# Side-chain changes in a minibinder against a Bet v I family protein

The target was a Bet v I/Major latex protein domain-containing protein from Ranunculaceae.

Target sequence: MRGHVESEYEVAVSADEIWAVYSSPDLPRLIVKLMPTRYQKIDVLEGDGTEGTIIRNYLVPANPQPLTWNEKFIKIDNKTRTKVLEGGWLDMGFTLYENIFTVIKKDKNSCIITQRTVFDVAEEFESNASLISSSWAMARAVANYVIQNHDQDGISCPCKNCKNLNNESCGTVHHCLQAILERKIL

Starting binder sequence: EPLYFRVRVVRRKGDRVRVVVIEGYAESAEEFKRRTDPIIADFIRRPPGDLSIRIKLRPAPPRQ

Computed backbone of the complex, before any changes:
Amino acid sequence: MRGHVESEYEVAVSADEIWAVYSSPDLPRLIVKLMPTRYQKIDVLEGDGTEGTIIRNYLVPANPQPLTWNEKFIKIDNKTRTKVLEGGWLDMGFTLYENIFTVIKKDKNSCIITQRTVFDVAEEFESNASLISSSWAMARAVANYVIQNHDQDGISCPCKNCKNLNNESCGTVHHCLQAILERKIL
Amino acid sequence: EPLYFRVRVVRRKGDRVRVVVIEGYAESAEEFKRRTDPIIADFIRRPPGDLSIRIKLRPAPPRQ
Repeated sequence: MRGHVESEYEVAVSADEIWAVYSSPDLPRLIVKLMPTRYQKIDVLEGDGTEGTIIRNYLVPANPQPLTWNEKFIKIDNKTRTKVLEGGWLDMGFTLYENIFTVIKKDKNSCIITQRTVFDVAEEFESNASLISSSWAMARAVANYVIQNHDQDGISCPCKNCKNLNNESCGTVHHCLQAILERKIL
Repeated sequence: EPLYFRVRVVRRKGDRVRVVVIEGYAESAEEFKRRTDPIIADFIRRPPGDLSIRIKLRPAPPRQ
């Protein structure tokens, strides 16, 4: 069975703030802190959290899904705010398993967080596709994290000159936001 | 936390298309999953065809 599962979560947080979290090299550590009832730990097996990184996820026991699987960060594209993870549930009868995360700007202070799982599963294992049916929990956890940091410290670009910079400064703004959020995690 | 949700499930094989749409409000993520998971799972168990699931979620306003 070939198919996809797509979830969209609308949030009153800017696309750049959400993307700074998703694209962060420190995201594996953050996810464990934000979702401790789901993730026991996430190990970085290879790489530094950027494109080409391989992670191993360890879930808290009590899920019907596999407790441990590997994923590779095969794409992190700041221009499209897209991150692609490959791998995972191959011992569950999947011959294709990709997770595509995209953050779509809606308004200045709002965005849509999407996750699209593209899969191909052997016919005798088709019921395992139901384990993919909800991937919005991470989007909700990330959004709440950003909102909470807004309320505590007021999130803004630490670069005081960002308002006066041209289009070349857009990448600099993203870097500033990512650095702030990573520092607050630590 | 209250949620607005819309779920669209499609099975396609050739000219045969089955569509189920589930829309509403749930008081929590657990309620959303409890109400929708059985329907989605039943639809998945009904081969044949390629599967498409779209889930739209947003926080709901506080109840009055």

Every structure and binding outcome described here came from computational prediction rather than measurement.

## Candidate 1: L3I

The change L3I, in the binder's first strand, was expected to leave affinity about the same as in the parent, the best design so far. Leucine had only grazed target Y9, whereas isoleucine packed against target W136. Elsewhere, binder K56 lost its contact with target E8. An aliphatic side chain suits a tryptophan ring, but this exchange brought no net benefit, and the starting design remained the parent.

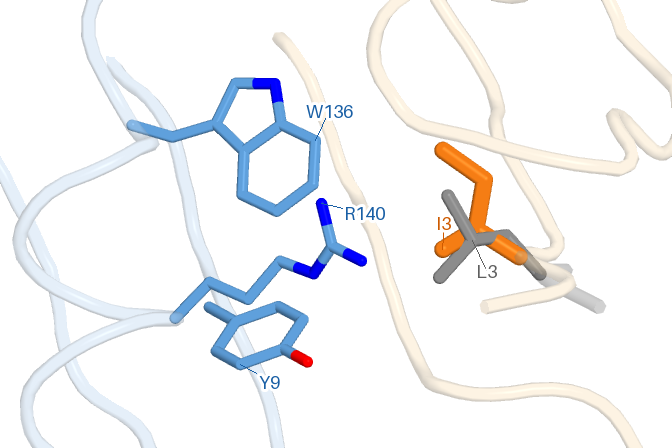
L3I near target Y9, W136 and R140, with the old side chain in gray, the new one in orange and target residues in blue. These views use one predicted model apiece and draw its polar contacts as dashes; the text goes by what most predictions agree on, which may be fewer bonds.

## Candidate 2: L51M and P59Q

With L51M and P59Q, both in strand 3, the binder was about as likely to bind as the parent, by the model. Methionine kept the backbone hydrogen bonds to target R2 and H4 and the packing against target F119, but no longer packed against target M1. Glutamine gave up proline's packing on target Y9 for glancing contacts. The backbone pairing survived, which may explain the tolerance. Neither change was kept.

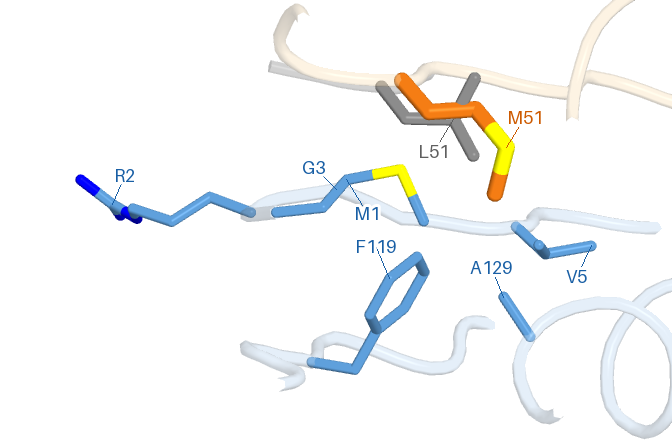
L51M beside target M1, R2, V5 and F119.

## Candidate 3: L3V and L51F

Combining L3V with L51F was expected to reduce affinity. Valine, like leucine, only brushed target Y9. Phenylalanine retained the packing on target M1 and F119 and reached target A129, but lost the backbone hydrogen bond to target R2. Neighboring binder S52 also lost its hydrogen bond to target H4. A rigid ring may have pried at the end of the strand in a way that flexible methionine had not, although L3V could have contributed. The parent was retained.

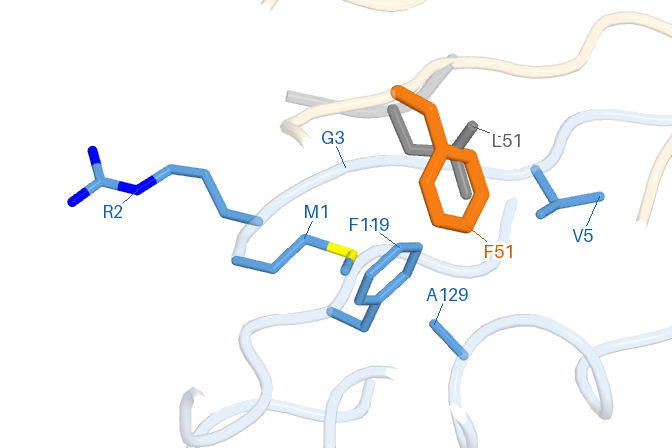
L51F among target M1, R2, F119 and A129.

## Candidate 4: F32Y and D50S

No appreciable shift in affinity was expected from F32Y, in helix 1, together with D50S, in strand 3. Tyrosine did not maintain phenylalanine's contact with target W136, but binder L3 now packed on that ring, and binder I40 met target S130. Aspartate had lain against target R2, whereas the uncharged serine hardly reached it. Gains and losses may have cancelled, and the pair was not adopted.

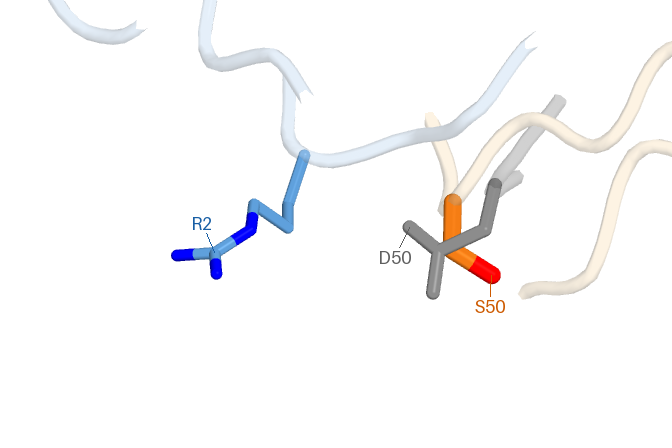
D50S next to target R2.

## Candidate 5: L3I and K33E

Pairing L3I with the helix change K33E left the binder roughly as likely to bind, by the model. This time I3 made no stable contact. Glutamate at 33 packed on target W136 as lysine had and added a salt bridge to target R140, which binder E30 also engaged. Binder P59 shifted from target Y9 to E10. Exposed salt bridges must compete with water, which may be why these brought no evident gain. The parent stayed the same.

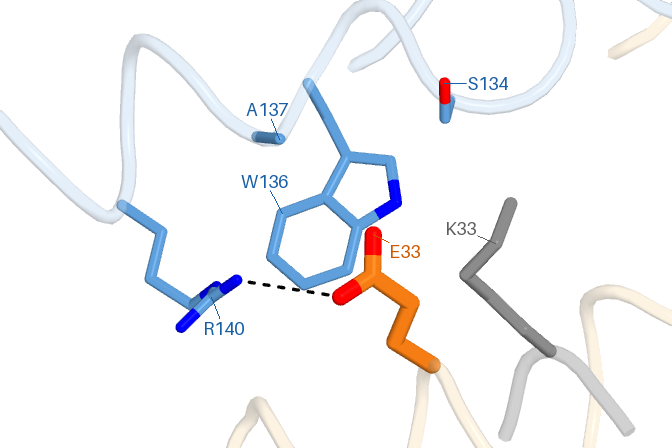
K33E near target W136 and R140.

## Candidate 6: F32Y

On its own, F32Y was expected to enhance affinity. As in candidate 4, position 32 lost its steady contact with target W136 while binder L3 gained one. The added hydroxyl may have altered how the helix and first strand settled around the tryptophan, although the contacts did not fully explain the benefit. The comparison also suggested that D50S had offset this gain earlier. The F32Y design became the new parent.

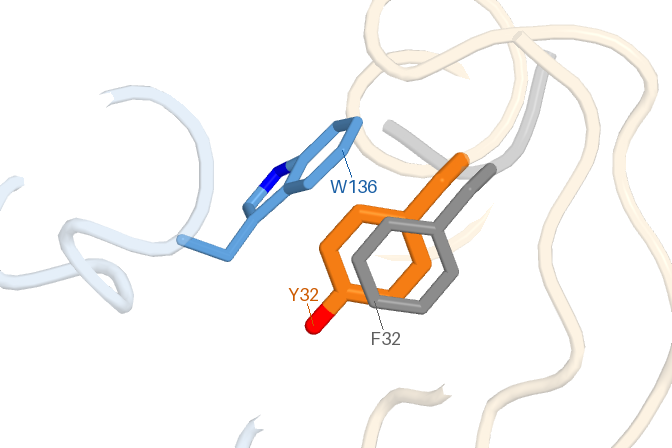
F32Y beside target W136.

## Candidate 7: R11Y and P59Y

Introducing R11Y in strand 1 and P59Y in strand 3 made the binder less likely to bind, by the model. Arginine had formed a salt bridge with target E126, and tyrosine replaced it with packing on target M1. Y59 both packed on and hydrogen-bonded to target Y9, but binder L3 came away from target W136 and binder D50 from target R2. These losses plausibly outweighed the new contacts, though neither change could be singled out. Both were discarded.

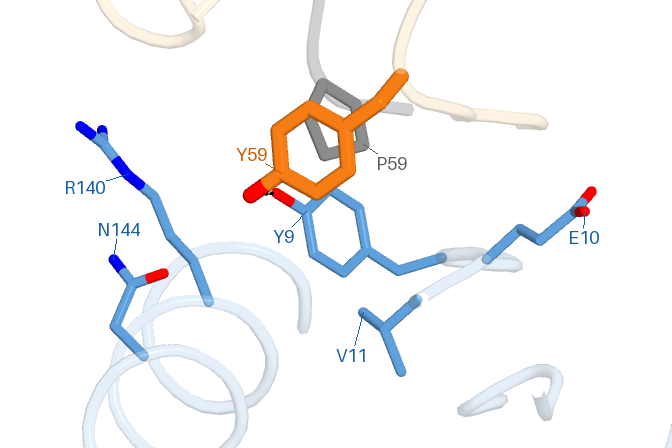
P59Y near target Y9, E10 and N144.

## Candidate 8: Y32F and I53E

The reversion Y32F, combined with I53E, was expected to reduce affinity sharply. The binder adopted a different pose, in which F32 packed on target W136 but E53 had no stable contact. In the middle of strand 3, isoleucine had packed against target V5 and made backbone hydrogen bonds to target H4 and E6. Because F32 had been compatible with the original pose, I53E was the likelier cause: a carboxylate is costly to bury against valine, and glutamate favors strands less than isoleucine does. The parent was kept.

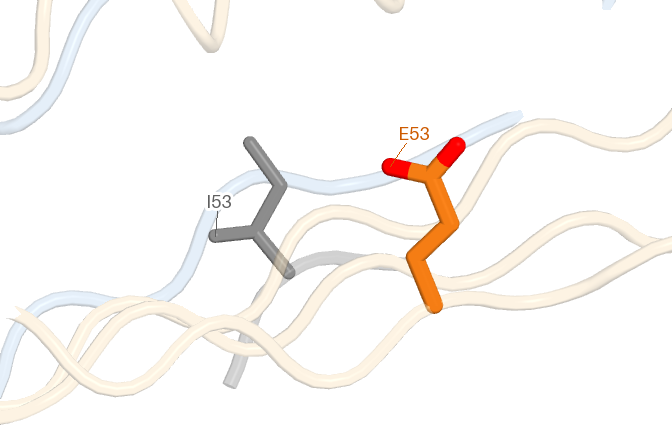
I53E with the old binder laid onto the new pose, where no target residue is close enough to be drawn.

## Candidate 9: I53F and P59V

A binder carrying I53F and P59V was far less likely to bind, by the model. No reliable pose emerged, so nothing could be said about what replaced the contacts of I53 with target H4, V5 and E6, or of P59 with target Y9. Phenylalanine is hydrophobic but may have been too bulky beside target V5. Together with candidate 8, this suggested that both shape and polarity mattered at 53, although it was never changed alone. Neither change was carried forward.

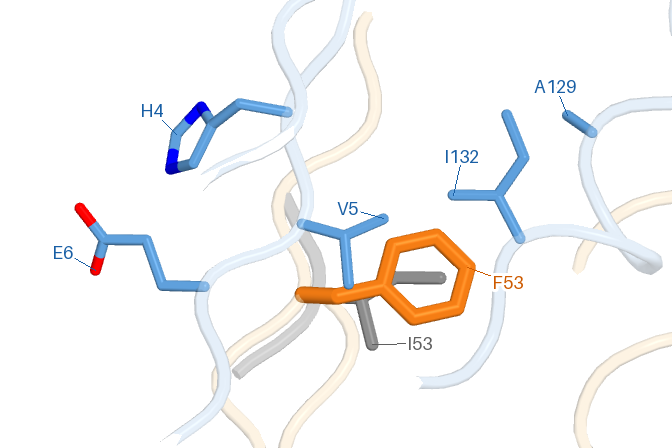
I53F with target H4, V5, E6, A129 and I132.

## Candidate 10: R11N and G49F

A large reduction in affinity was expected from R11N together with the loop change G49F. Again, the binder could not be placed with confidence. Asparagine lacked the charge and reach that had let R11 pair with target E126. Glycine 49 had only skimmed target M1, but its flexibility may have helped the chain turn into strand 3. Either loss could have been responsible, and the parent was retained.

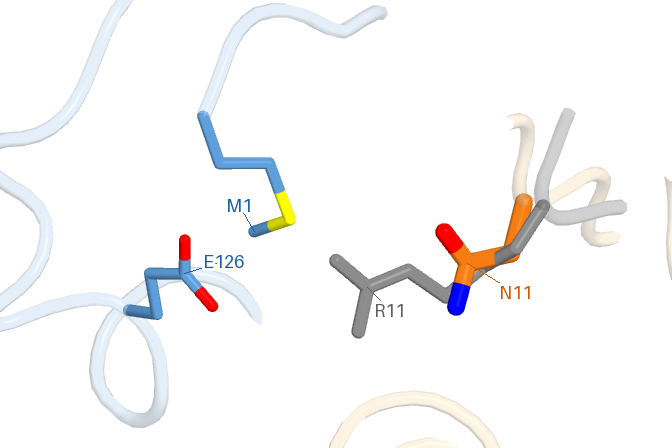
R11N near target M1 and E126, with the variant laid onto the earlier design's pose.

## Candidate 11: D50E and S52E

The strand 3 changes D50E and S52E were expected to reduce affinity. Although it kept the negative charge, E50 made only slight contact with target R2, where aspartate had packed. E52 lay against target H4 without serine's hydrogen bond, and farther along, binder L57 lost its packing on target Y9. Short polar side chains seemed to fit this stretch better than long ones. The pair was set aside.

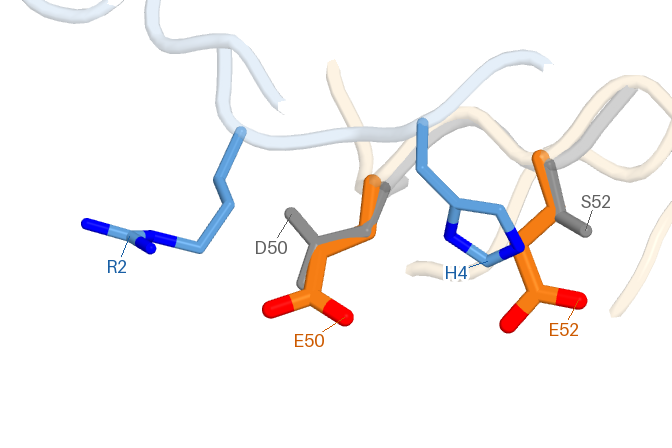
D50E and S52E opposite target R2 and H4.

## Candidate 12: E1M and L57V

With E1M at the N-terminus and L57V in strand 3, the binder was more likely to bind, by the model. Methionine gave up glutamate's salt bridge and only grazed target R140. Valine preserved leucine's backbone hydrogen bonds to target E8 and E10 and its packing on target Y9 and W136. Its β-branched side chain may have steadied the strand, but the contacts showed no obvious gain, and the two changes were not separated. Both entered the new parent.

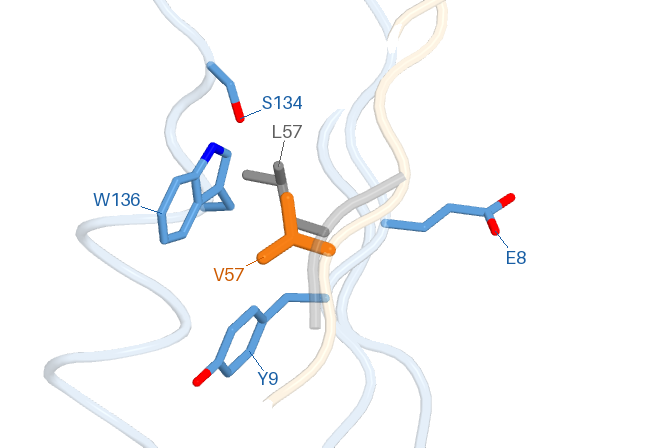
L57V beside target E8, Y9 and W136.

## Candidate 13: L3I and D37I

Affinity was expected to fall steeply when L3I was combined with D37I in helix 1. The binder took up another pose, and position 3 lost its packing on target W136. Neither aspartate nor isoleucine at 37 made a stable contact with the target, so any effect there was probably indirect. L3I had been tolerated on an earlier parent, which pointed toward D37I. The parent was unchanged.

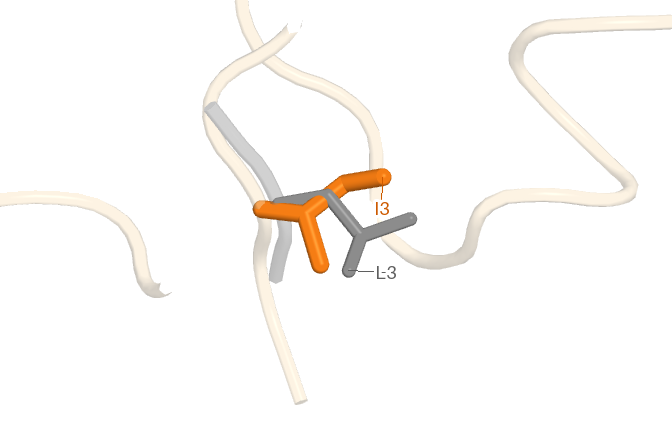
L3I with the old binder laid onto the new pose, in which no target residue lies near enough to be drawn.

## Candidate 14: D37I and A41E

The helix changes D37I and A41E made binding far less likely, by the model. The pose again differed, with neither new side chain in steady contact. Alanine 41 had lightly touched target S130, where a larger, charged residue might fit poorly. D37I was common to both of these displaced candidates, perhaps because an exposed hydrophobic side chain favored another arrangement, but the contacts gave no direct explanation. Neither change was kept.

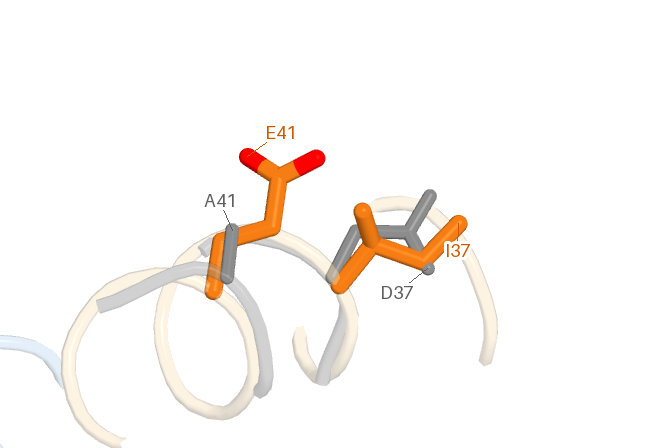
D37I and A41E with the old binder laid onto the new pose, leaving no target residue close enough to be drawn.

## Candidate 15: L3I

Made alone on the current parent, L3I was expected to have little effect on affinity. Isoleucine packed on target W136 just as leucine did, and binder K33 gained a hydrogen bond to target S134. The two isomers appeared interchangeable, which further implicated D37I in candidate 13. The parent kept its leucine.

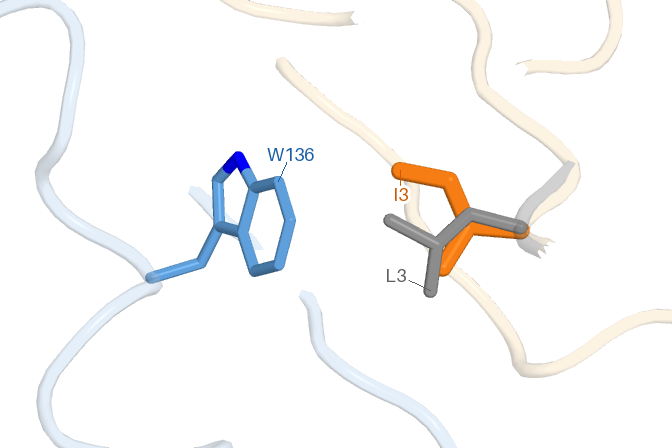
L3I against target W136.

## Candidate 16: L3F and P59R

By the model, L3F with P59R left the binder neither more nor less likely to bind. Phenylalanine maintained the packing on target W136, while binder A29 lost its own, possibly displaced by the larger ring. Arginine traded proline's packing on target Y9 for faint contacts with target E10 and I147. Both positions seemed to have some latitude, but the pair was not adopted.

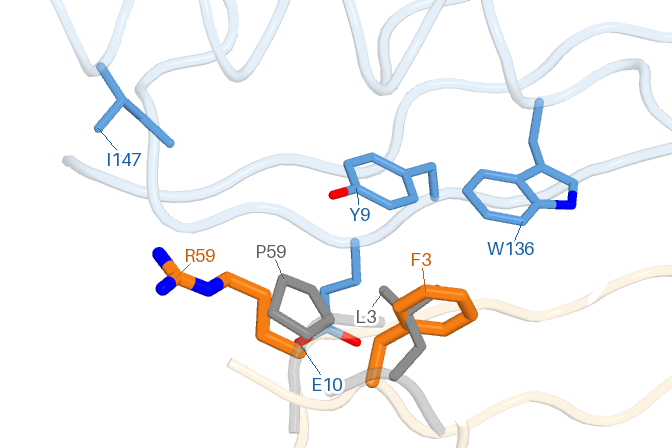
L3F and P59R with target Y9, E10, W136 and I147.

## The resulting design

Candidate 12, carrying E1M, F32Y and L57V, was the best overall and was far more likely to bind than the starting design, by the model. Its interface was predicted with confidence. In this structure Y32 did pack on target W136, so that contact varied between predictions.

Final binder sequence: MPLYFRVRVVRRKGDRVRVVVIEGYAESAEEYKRRTDPIIADFIRRPPGDLSIRIKVRPAPPRQ

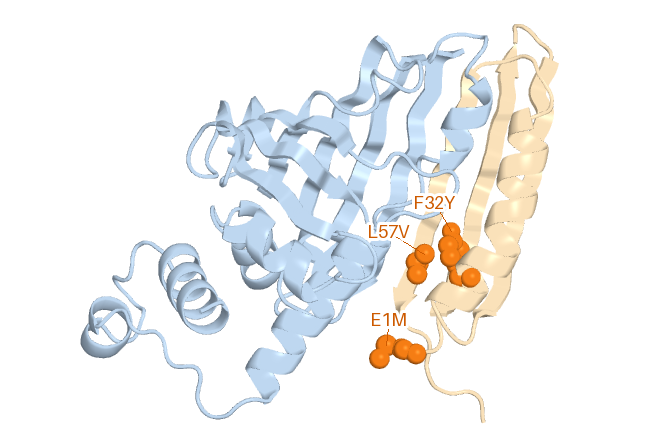
The whole final complex, with the target in pale blue, the binder in pale orange and the side chains that differ from the start as orange spheres.

## What the target wants from a binder

The predictions favored a binder strand paired with target residues R2 to E10 through the backbones of binder positions 51, 53, 55 and 57. These positions suited aliphatic side chains: leucine or methionine against target F119, isoleucines against target V5 and S7, and valine against target Y9 and W136. Between them, the favored designs had short polar residues, D50 and S52, facing target R2 and H4, and R54 able to pair with target E6 or E8.

Around target W136, the predictions favored a hydrophobic residue at binder position 3 and tyrosine at 32, with A29 packing alongside. Binder I44 covered target A129 and S130, and R11 supplied a positive charge for target E126. Salt bridges to target R140 appeared dispensable, and binder position 59 accepted some polar replacements.

The changes to avoid, all inferred from paired substitutions, were a ring at binder position 51, a ring or negative charge at 53, glutamates at 50 and 52, loss of R11, and isoleucine at 37. G49F and A41E also warranted caution, since each appeared only in a candidate with much weaker predicted binding.